Reshaping a Minibinder for Chorismate Mutase

Target, a chorismate mutase from Bacillota: MVIIAIRGATTCSANSKGSILEATTELLRAIITLNEVENTEIVSMLFTATPDITAAFPAQAARMIGLTDIPLMGAQELAVEGAPKLCIRVMLHTTQSKERSEVRHVYLNGTRVLRPDLVQKEARFEQD

Starting binder, 63 residues: GKRRRFIPPLPISEEKAERIAETMARNWHILFGIPKEEYTPEDIEFEFEYDEDGNVVRIIGRN

Predicted starting complex, target first:
Amino acid sequence: MVIIAIRGATTCSANSKGSILEATTELLRAIITLNEVENTEIVSMLFTATPDITAAFPAQAARMIGLTDIPLMGAQELAVEGAPKLCIRVMLHTTQSKERSEVRHVYLNGTRVLRPDLVQKEARFEQD
Amino acid sequence: GKRRRFIPPLPISEEKAERIAETMARNWHILFGIPKEEYTPEDIEFEFEYDEDGNVVRIIGRN
Repeated sequence: MVIIAIRGATTCSANSKGSILEATTELLRAIITLNEVENTEIVSMLFTATPDITAAFPAQAARMIGLTDIPLMGAQELAVEGAPKLCIRVMLHTTQSKERSEVRHVYLNGTRVLRPDLVQKEARFEQD
Repeated sequence: GKRRRFIPPLPISEEKAERIAETMARNWHILFGIPKEEYTPEDIEFEFEYDEDGNVVRIIGRN
């Protein structure tokens, strides 16, 4: 069995429960869809949040949208000068059979500065 | 039914779009907050929007 890691990052609009959970939900849904991830393939998820995020646990978003029986852990992100503010990151480990080059890491909102070498738009969901 | 859309960050092949659509159908409840008992994955109809090179730029699903 091979474990493959998928990374994601986003920013929320404010240090509030609603903003944090909405941003994290958006990020998780994009990761799952773009990488064709099934709940049963997820080994674990680690969330980090920058120190200015104190109003909610980002990992709660996974439970809220119905991801079940997945070990989740949260941690505070390193407080490096110049790093993005209000930033949530996730590391998702999966049992998917794919090459590292096939993995599509997801960077939303203010986190695209973390990968200036990527020329791409954000993954988006829309509804009529 | 309401149309739900996924827009990939870059145009993708039709093969990739088909796999994403299957993932969307199986996970409709996670992606769109629709209870599992209110839809059948096999009944969700998908349509693709293409760019001039034949790559998919939007996946549209309707339950």

The site on the target had two main parts. One was a strand near the end of the chain, R124 to Q127, flanked by loop residues including Q120 and D128. The other was a helical face bearing R29, I32, T33 and L34, followed by a loop carrying the acidic E36 and E38, with I65 close by. The binder paired its first strand with the target's strand and laid its helix across the second surface. All structures and binding effects described here were computed, and however plausible, none was measured. Each mutant was made from the best design so far, the incumbent, and compared with it.

The first swap was R to K at position 19, in the binder's helix, where arginine packed against the target's E36 and formed a salt bridge with it. Predicted affinity was far lower. No reliable bound arrangement emerged. Lysine keeps the charge, so this design may have depended on arginine's longer reach and broader hydrogen-bonding head.

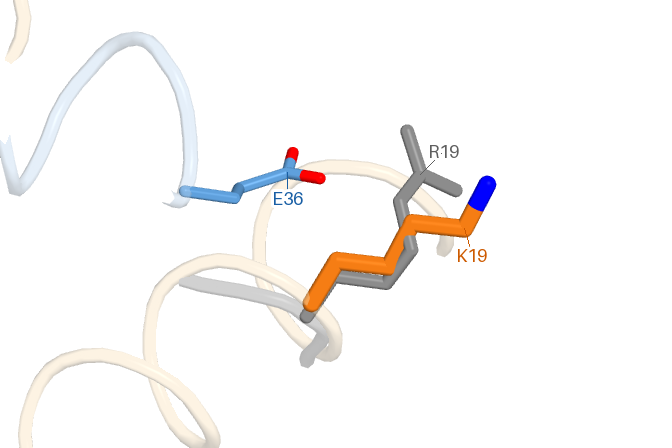
R to K at binder position 19 beside target E36, with the old side chain gray, the new one orange and target residues blue. Here and below, any dashes link polar atoms that lie close in one sampled model; the text counts only contacts that most of the models share.

In the binder's first strand, R to L at position 5 replaced a residue that paired its backbone with the target's E126, lay against that side chain and made a salt bridge to D128. The swap was predicted to diminish binding sharply. The model could not place the mutant with confidence. Leucine offers nothing to a carboxylate and was probably a poor neighbor for two acidic residues.

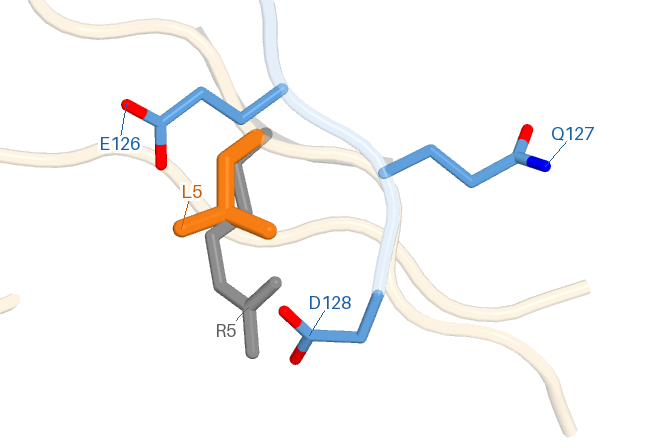
R to L at binder position 5, with target E126, Q127 and D128.

One mutant combined F to Q at position 6 with F to W at position 32. The binder's F6 nestled among the target's T33, L34, A123 and F125, and its F32 also rested on F125. The modelled interface deteriorated severely, leaving no dependable pose. Glutamine may have weakened a hydrophobic cluster, or tryptophan may have crowded it, but the two effects could not be separated.

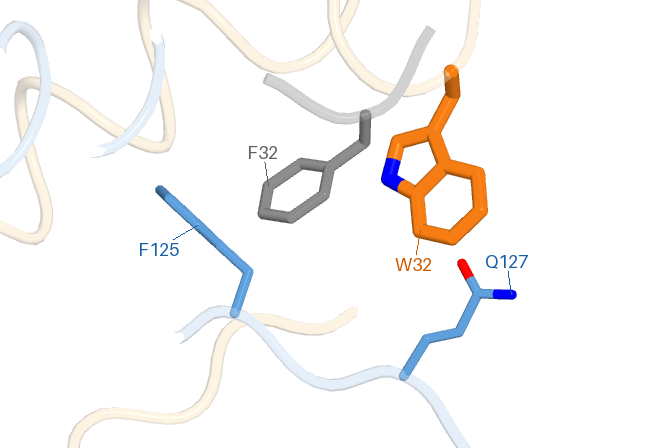
F to W at binder position 32, overlaid on the incumbent's pose, with target F125 and Q127.

Next came R to K at position 26, a helix residue that both leaned on the target's E38 and paired with its charge. This mutant was a poorer predicted binder. Lysine kept the salt bridge but not the packing, and the binder's N27 lost its hydrogen bond to E38. Arginine's flat head may have helped hold the glutamate where both residues could reach it.

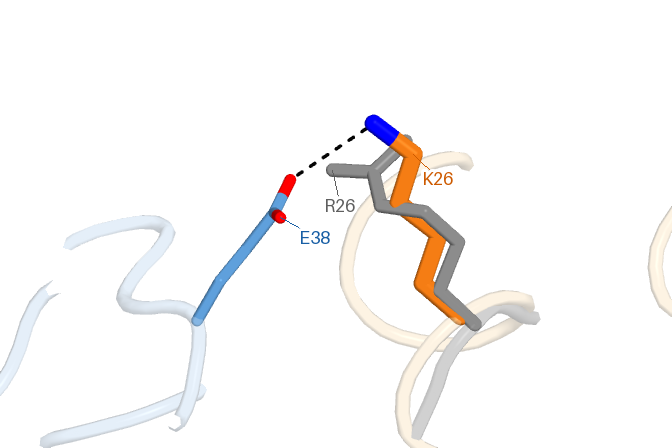
R to K at binder position 26, with target E38.

The swap F to L at position 32 removed the binder ring that lay against the target's F125. Predicted affinity was lower. Leucine only grazed the target's R29, and although the binder's R5 gained a salt bridge to E126, its strand lost hydrogen bonds to Q127 and D128. The aromatic contact may have helped steady the neighboring strand pairing.

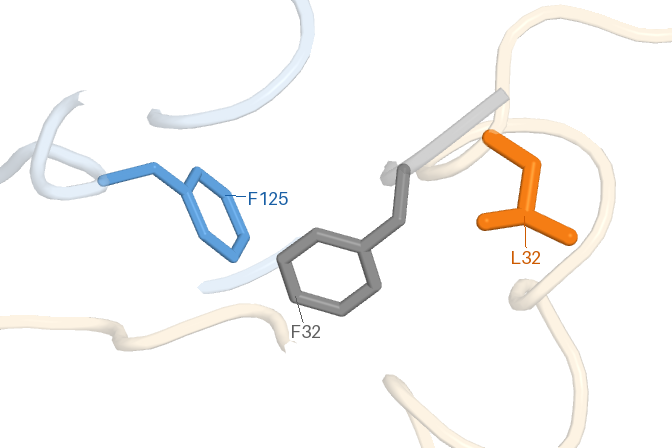
F to L at binder position 32, with target F125.

With H to Y at position 29, the change fell on a binder helix residue that merely brushed the target's I65. The result was a much poorer predicted binder, with no convincing placement on the target. So faint an original contact did not explain the loss, though the larger ring may have lacked room.

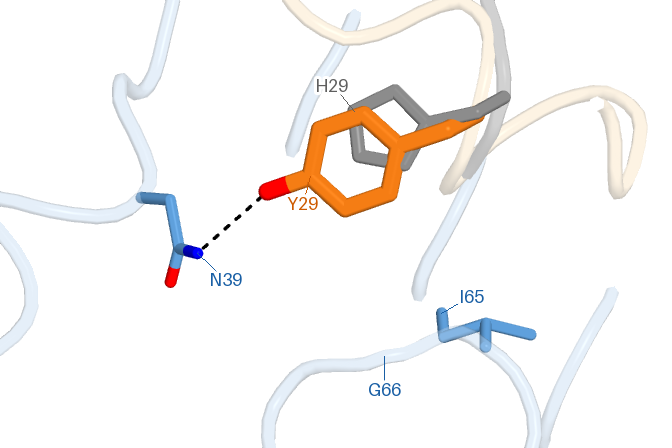
H to Y at binder position 29, with target N39, I65 and G66.

The swap R to H at position 5 returned to the arginine that ran alongside the target's E126 and bridged to D128. The modelled interface improved, and this mutant became the incumbent. Histidine preserved the backbone pairing and packing with E126 and hydrogen-bonded to D128, while the binder's R58 gained a salt bridge to E126. Taken with the leucine result, this suggested that the position needed a polar partner for D128, but not necessarily a full charge.

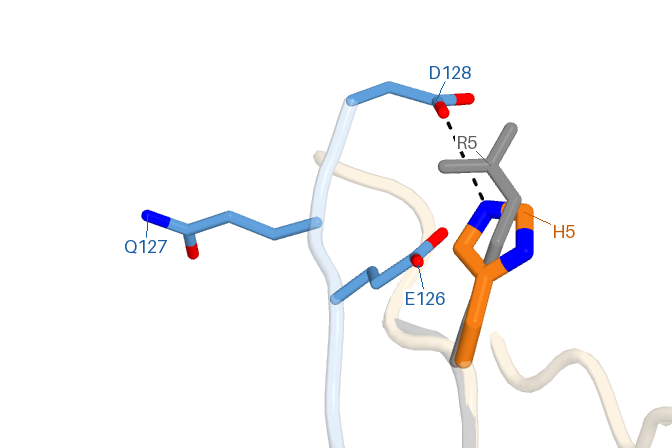
R to H at binder position 5, with target E126, Q127 and D128.

On this background, R to H at position 19 altered the binder's salt-bridge partner for the target's E36. Predicted affinity was much lower. Histidine hardly reached E36, and the binder's P9, L10 and K16 lost contacts with the target's K121, Q120 and L34, respectively. A new hydrogen bond from binder N27 to the backbone of target V37 did not compensate. Histidine was probably too short to tether this end of the helix.

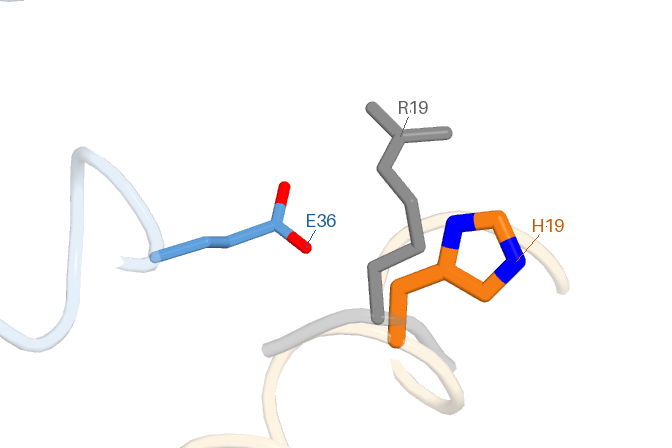
R to H at binder position 19, with target E36.

Another mutant paired H to R at position 5 with P to Y at position 9. The binder's H5 contacted the target's E126 and D128, while P9, in the loop after the strand, sat against L34, E122 and A123 and shared a backbone hydrogen bond with K121. Together they were predicted to diminish binding greatly, and no trustworthy complex resulted. Since restoring arginine left just the starting sequence plus tyrosine, the ring was the likely cause. Compact, rigid proline presumably fitted where tyrosine could not.

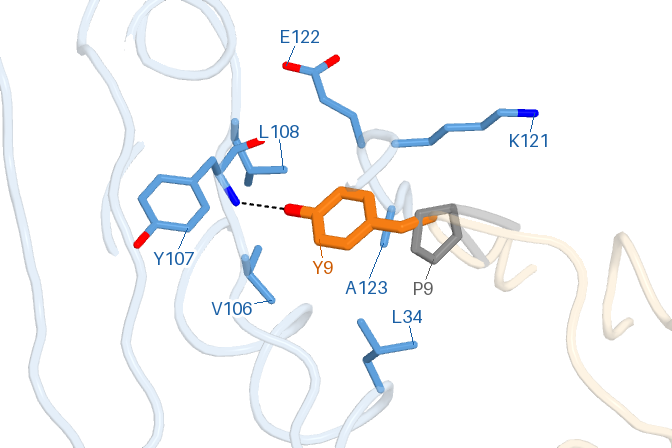
P to Y at binder position 9, with target residues including L34, K121, E122 and A123.

Two helix swaps followed, N to L at position 27 and L to Y at position 31. The binder's N27 hydrogen-bonded to the target's E38, and its L31 met R29 through both packing and a backbone hydrogen bond. The modelled interface deteriorated badly. No clear binding pose was found. Either the loss of a polar partner for E38 or the bulk of tyrosine could have been responsible.

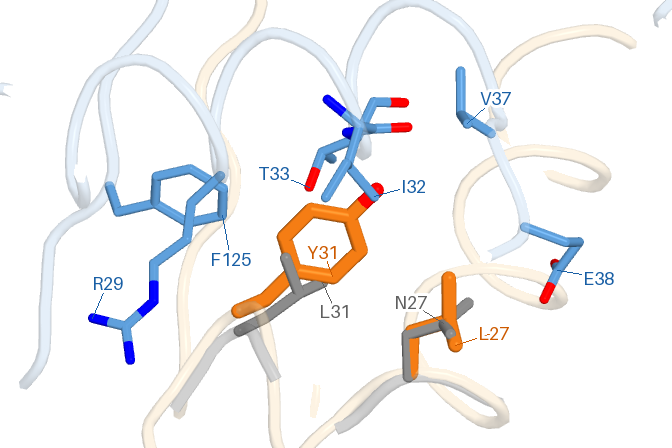
N to L at binder position 27 and L to Y at position 31, overlaid on the incumbent's pose, with target R29, T33, E38 and F125.

The swap I to V at position 30 trimmed one carbon from a binder residue that covered the target's I65 and G66 and bonded through its backbone to R29. Predicted affinity was far lower. Valine retained R29 and I65 but no longer reached G66, and binder N27 let go of target E38. Isoleucine's length may have helped seat the helix, although the penalty was large for such modest changes in contact.

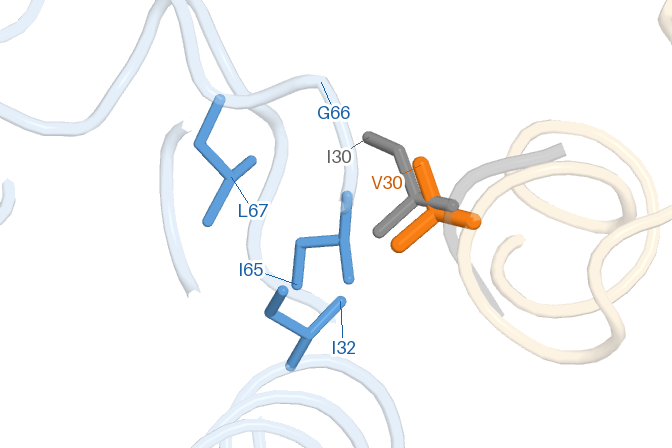
I to V at binder position 30, with target I32, I65, G66 and L67.

The binder's loop and helix were changed together by L to F at position 10 and L to E at position 31. These leucines lay against the target's Q120 and R29, respectively. The mutant was a far poorer predicted binder. Phenylalanine added contact with the target's R104, and glutamate hydrogen-bonded to T33 and touched F125, but packing on R29 and the bond from binder N27 to E38 disappeared. Partly burying a charge beside F125 may have been costly, though neither swap was tested alone.

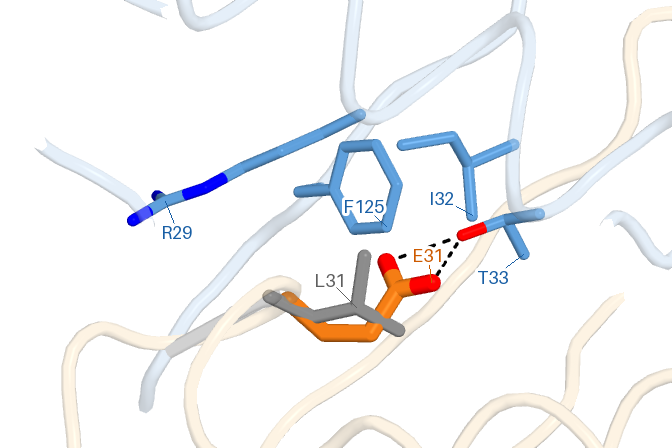
L to E at binder position 31, with target R29, I32, T33 and F125.

The same leucines, still against the target's Q120 and R29, were then replaced by L to M at position 10 and L to V at position 31. This pair was predicted to boost binding, and both swaps passed into the new incumbent. Methionine only skimmed the target's R104, while valine kept the backbone bond to R29 and packed on F125. The binder's I20 and H5 also gained packing on target L34 and D128, respectively. A smaller hydrophobic residue may have let the helix settle closer, but the credit belonged to the pair.

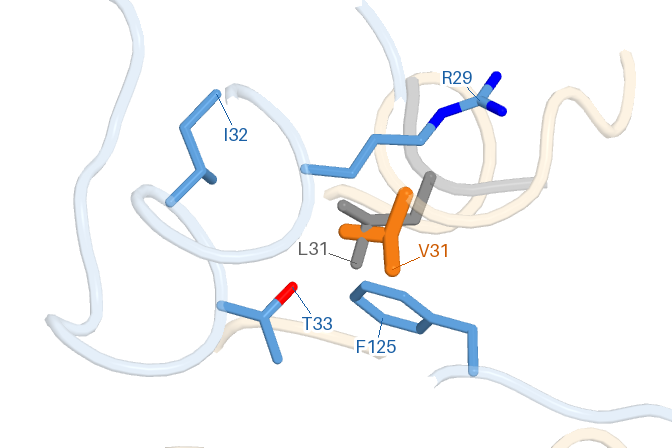
L to V at binder position 31, with target R29, I32, T33 and F125.

The swap I to S at position 30 put a small polar group in place of the side chain covering the target's I65 and G66. The modelled interface deteriorated. Serine still touched I65 and hydrogen-bonded to its backbone, but the links to R29 and G66 were gone, and binder I20 slipped off target L34. As with valine, shortening seemed unfavorable, with the new hydrogen bond perhaps offsetting part of the cost.

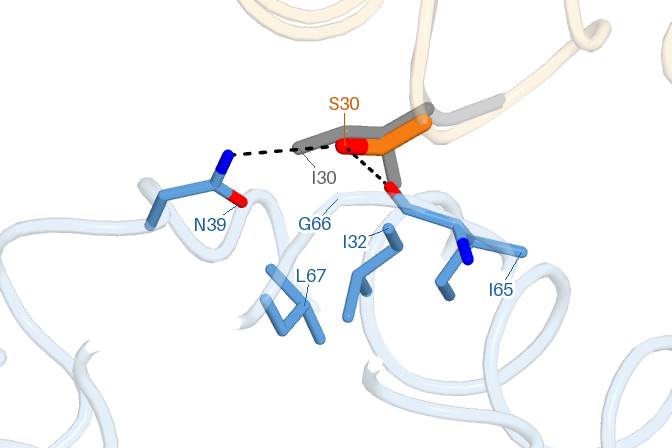
I to S at binder position 30, with target I32, I65, G66 and L67.

Midway along the binder's helix, T to H at position 23 enlarged a residue that touched only the target's E36. Predicted affinity was higher, and the mutant took over as the incumbent. Histidine packed on the target's I32, E36 and V37 and hydrogen-bonded to the V37 backbone. Binder R4 gained a hydrogen bond to target Q127, while I30 gave up its contact with G66. The ring apparently filled space that threonine had left empty while satisfying an exposed backbone group.

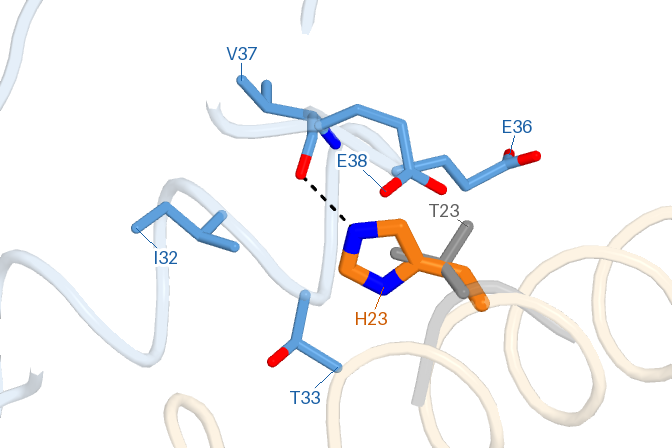
T to H at binder position 23, with target I32, T33, E36, V37 and E38.

The swap R to K at position 19 was now repeated, with the arginine still salt-bridged to the target's E36. Predicted affinity was essentially unchanged, and the incumbent stayed. Lysine made only glancing contact with E36, while the binder's K16 packed against it. With H23 also gripping this target loop, the arginine may have become less important. A swap's effect can thus depend heavily on the surrounding design.

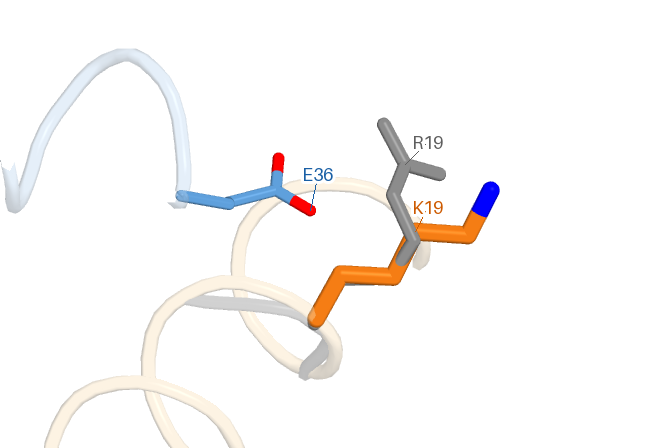
R to K at binder position 19, with target E36.

A further mutant carried I to M at position 7 and M to T at position 24. The binder's I7 paired its backbone with the target's R124 and packed on R124 and E126, while M24 rested on T33. The modelled interface deteriorated markedly. The binder shifted, leaving M7 without a stable contact, T24 scarcely touching T33 and its R3 detached from target D128. Beta-branched isoleucine favors strands, so its loss may have loosened the pairing, but shortening residue 24 could also have moved the helix.

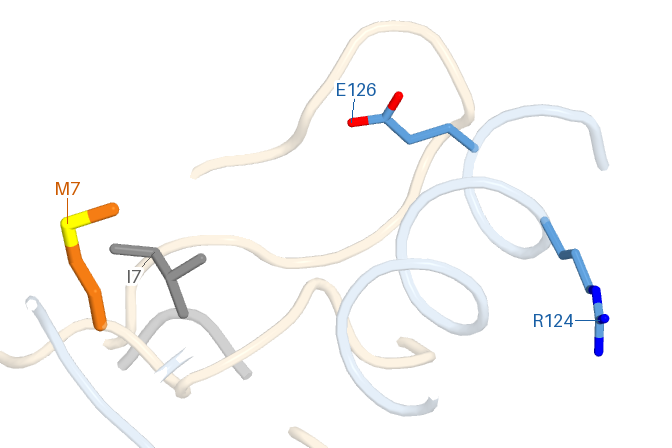
I to M at binder position 7, with target R124 and E126.

The swap F to L at position 32 was also revisited, again replacing the ring against the target's F125. It was predicted to diminish binding strongly. This time leucine did pack on F125, and binder I30 gained contact with target L67, so the contacts alone did not explain the loss. Both leucine mutants nevertheless pointed to a preference for phenylalanine's broad aromatic face.

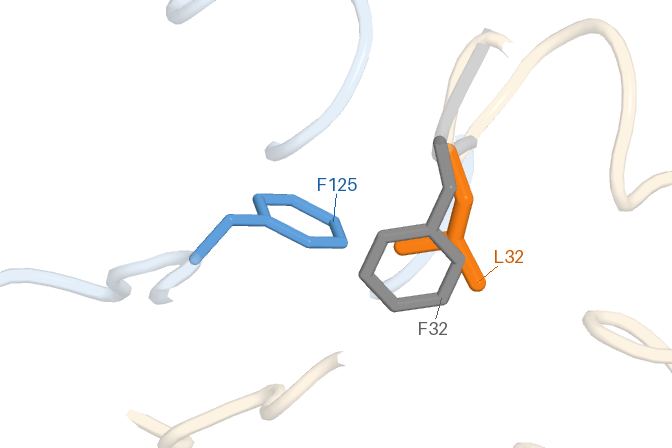
F to L at binder position 32, with target F125.

The best design overall carried R to H at position 5, L to M at position 10, T to H at position 23 and L to V at position 31. It was a far better predicted binder than the starting design, with a confidently modelled interface.

Final binder: GKRRHFIPPMPISEEKAERIAEHMARNWHIVFGIPKEEYTPEDIEFEFEYDEDGNVVRIIGRN

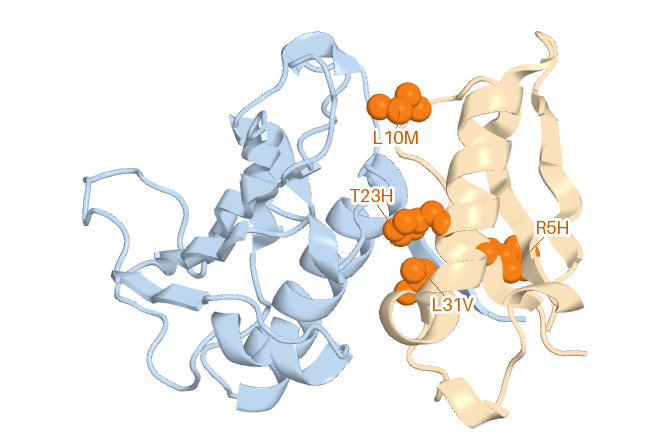
The final complex, with the target pale blue, the binder pale orange and side chains that differ from the start as orange spheres.

For this target, the predictions favored a binder strand paired with target R124 to D128, with a hydrogen-bonding side chain at position 5, histidine over arginine. Hydrophobic binder residues at 6, 7, 24, 31 and 32 covered the strand and the patch around target T33, L34 and F125. The evidence was clearest for phenylalanine at 32, since the others were changed only in pairs. Proline suited position 9, and isoleucine suited position 30 against target I65.

Along the target's E36 to E38 loop, the predictions favored histidine at binder position 23 and arginine at 26, with asparagine retained at 27. Position 19 called for a long, positively charged side chain, with lysine tolerated only in the later design. They argued against leucine at 5 or 32, tyrosine at 9 or 29, histidine at 19 and shorter residues at 30, and, less certainly, against bulk or negative charge at 31.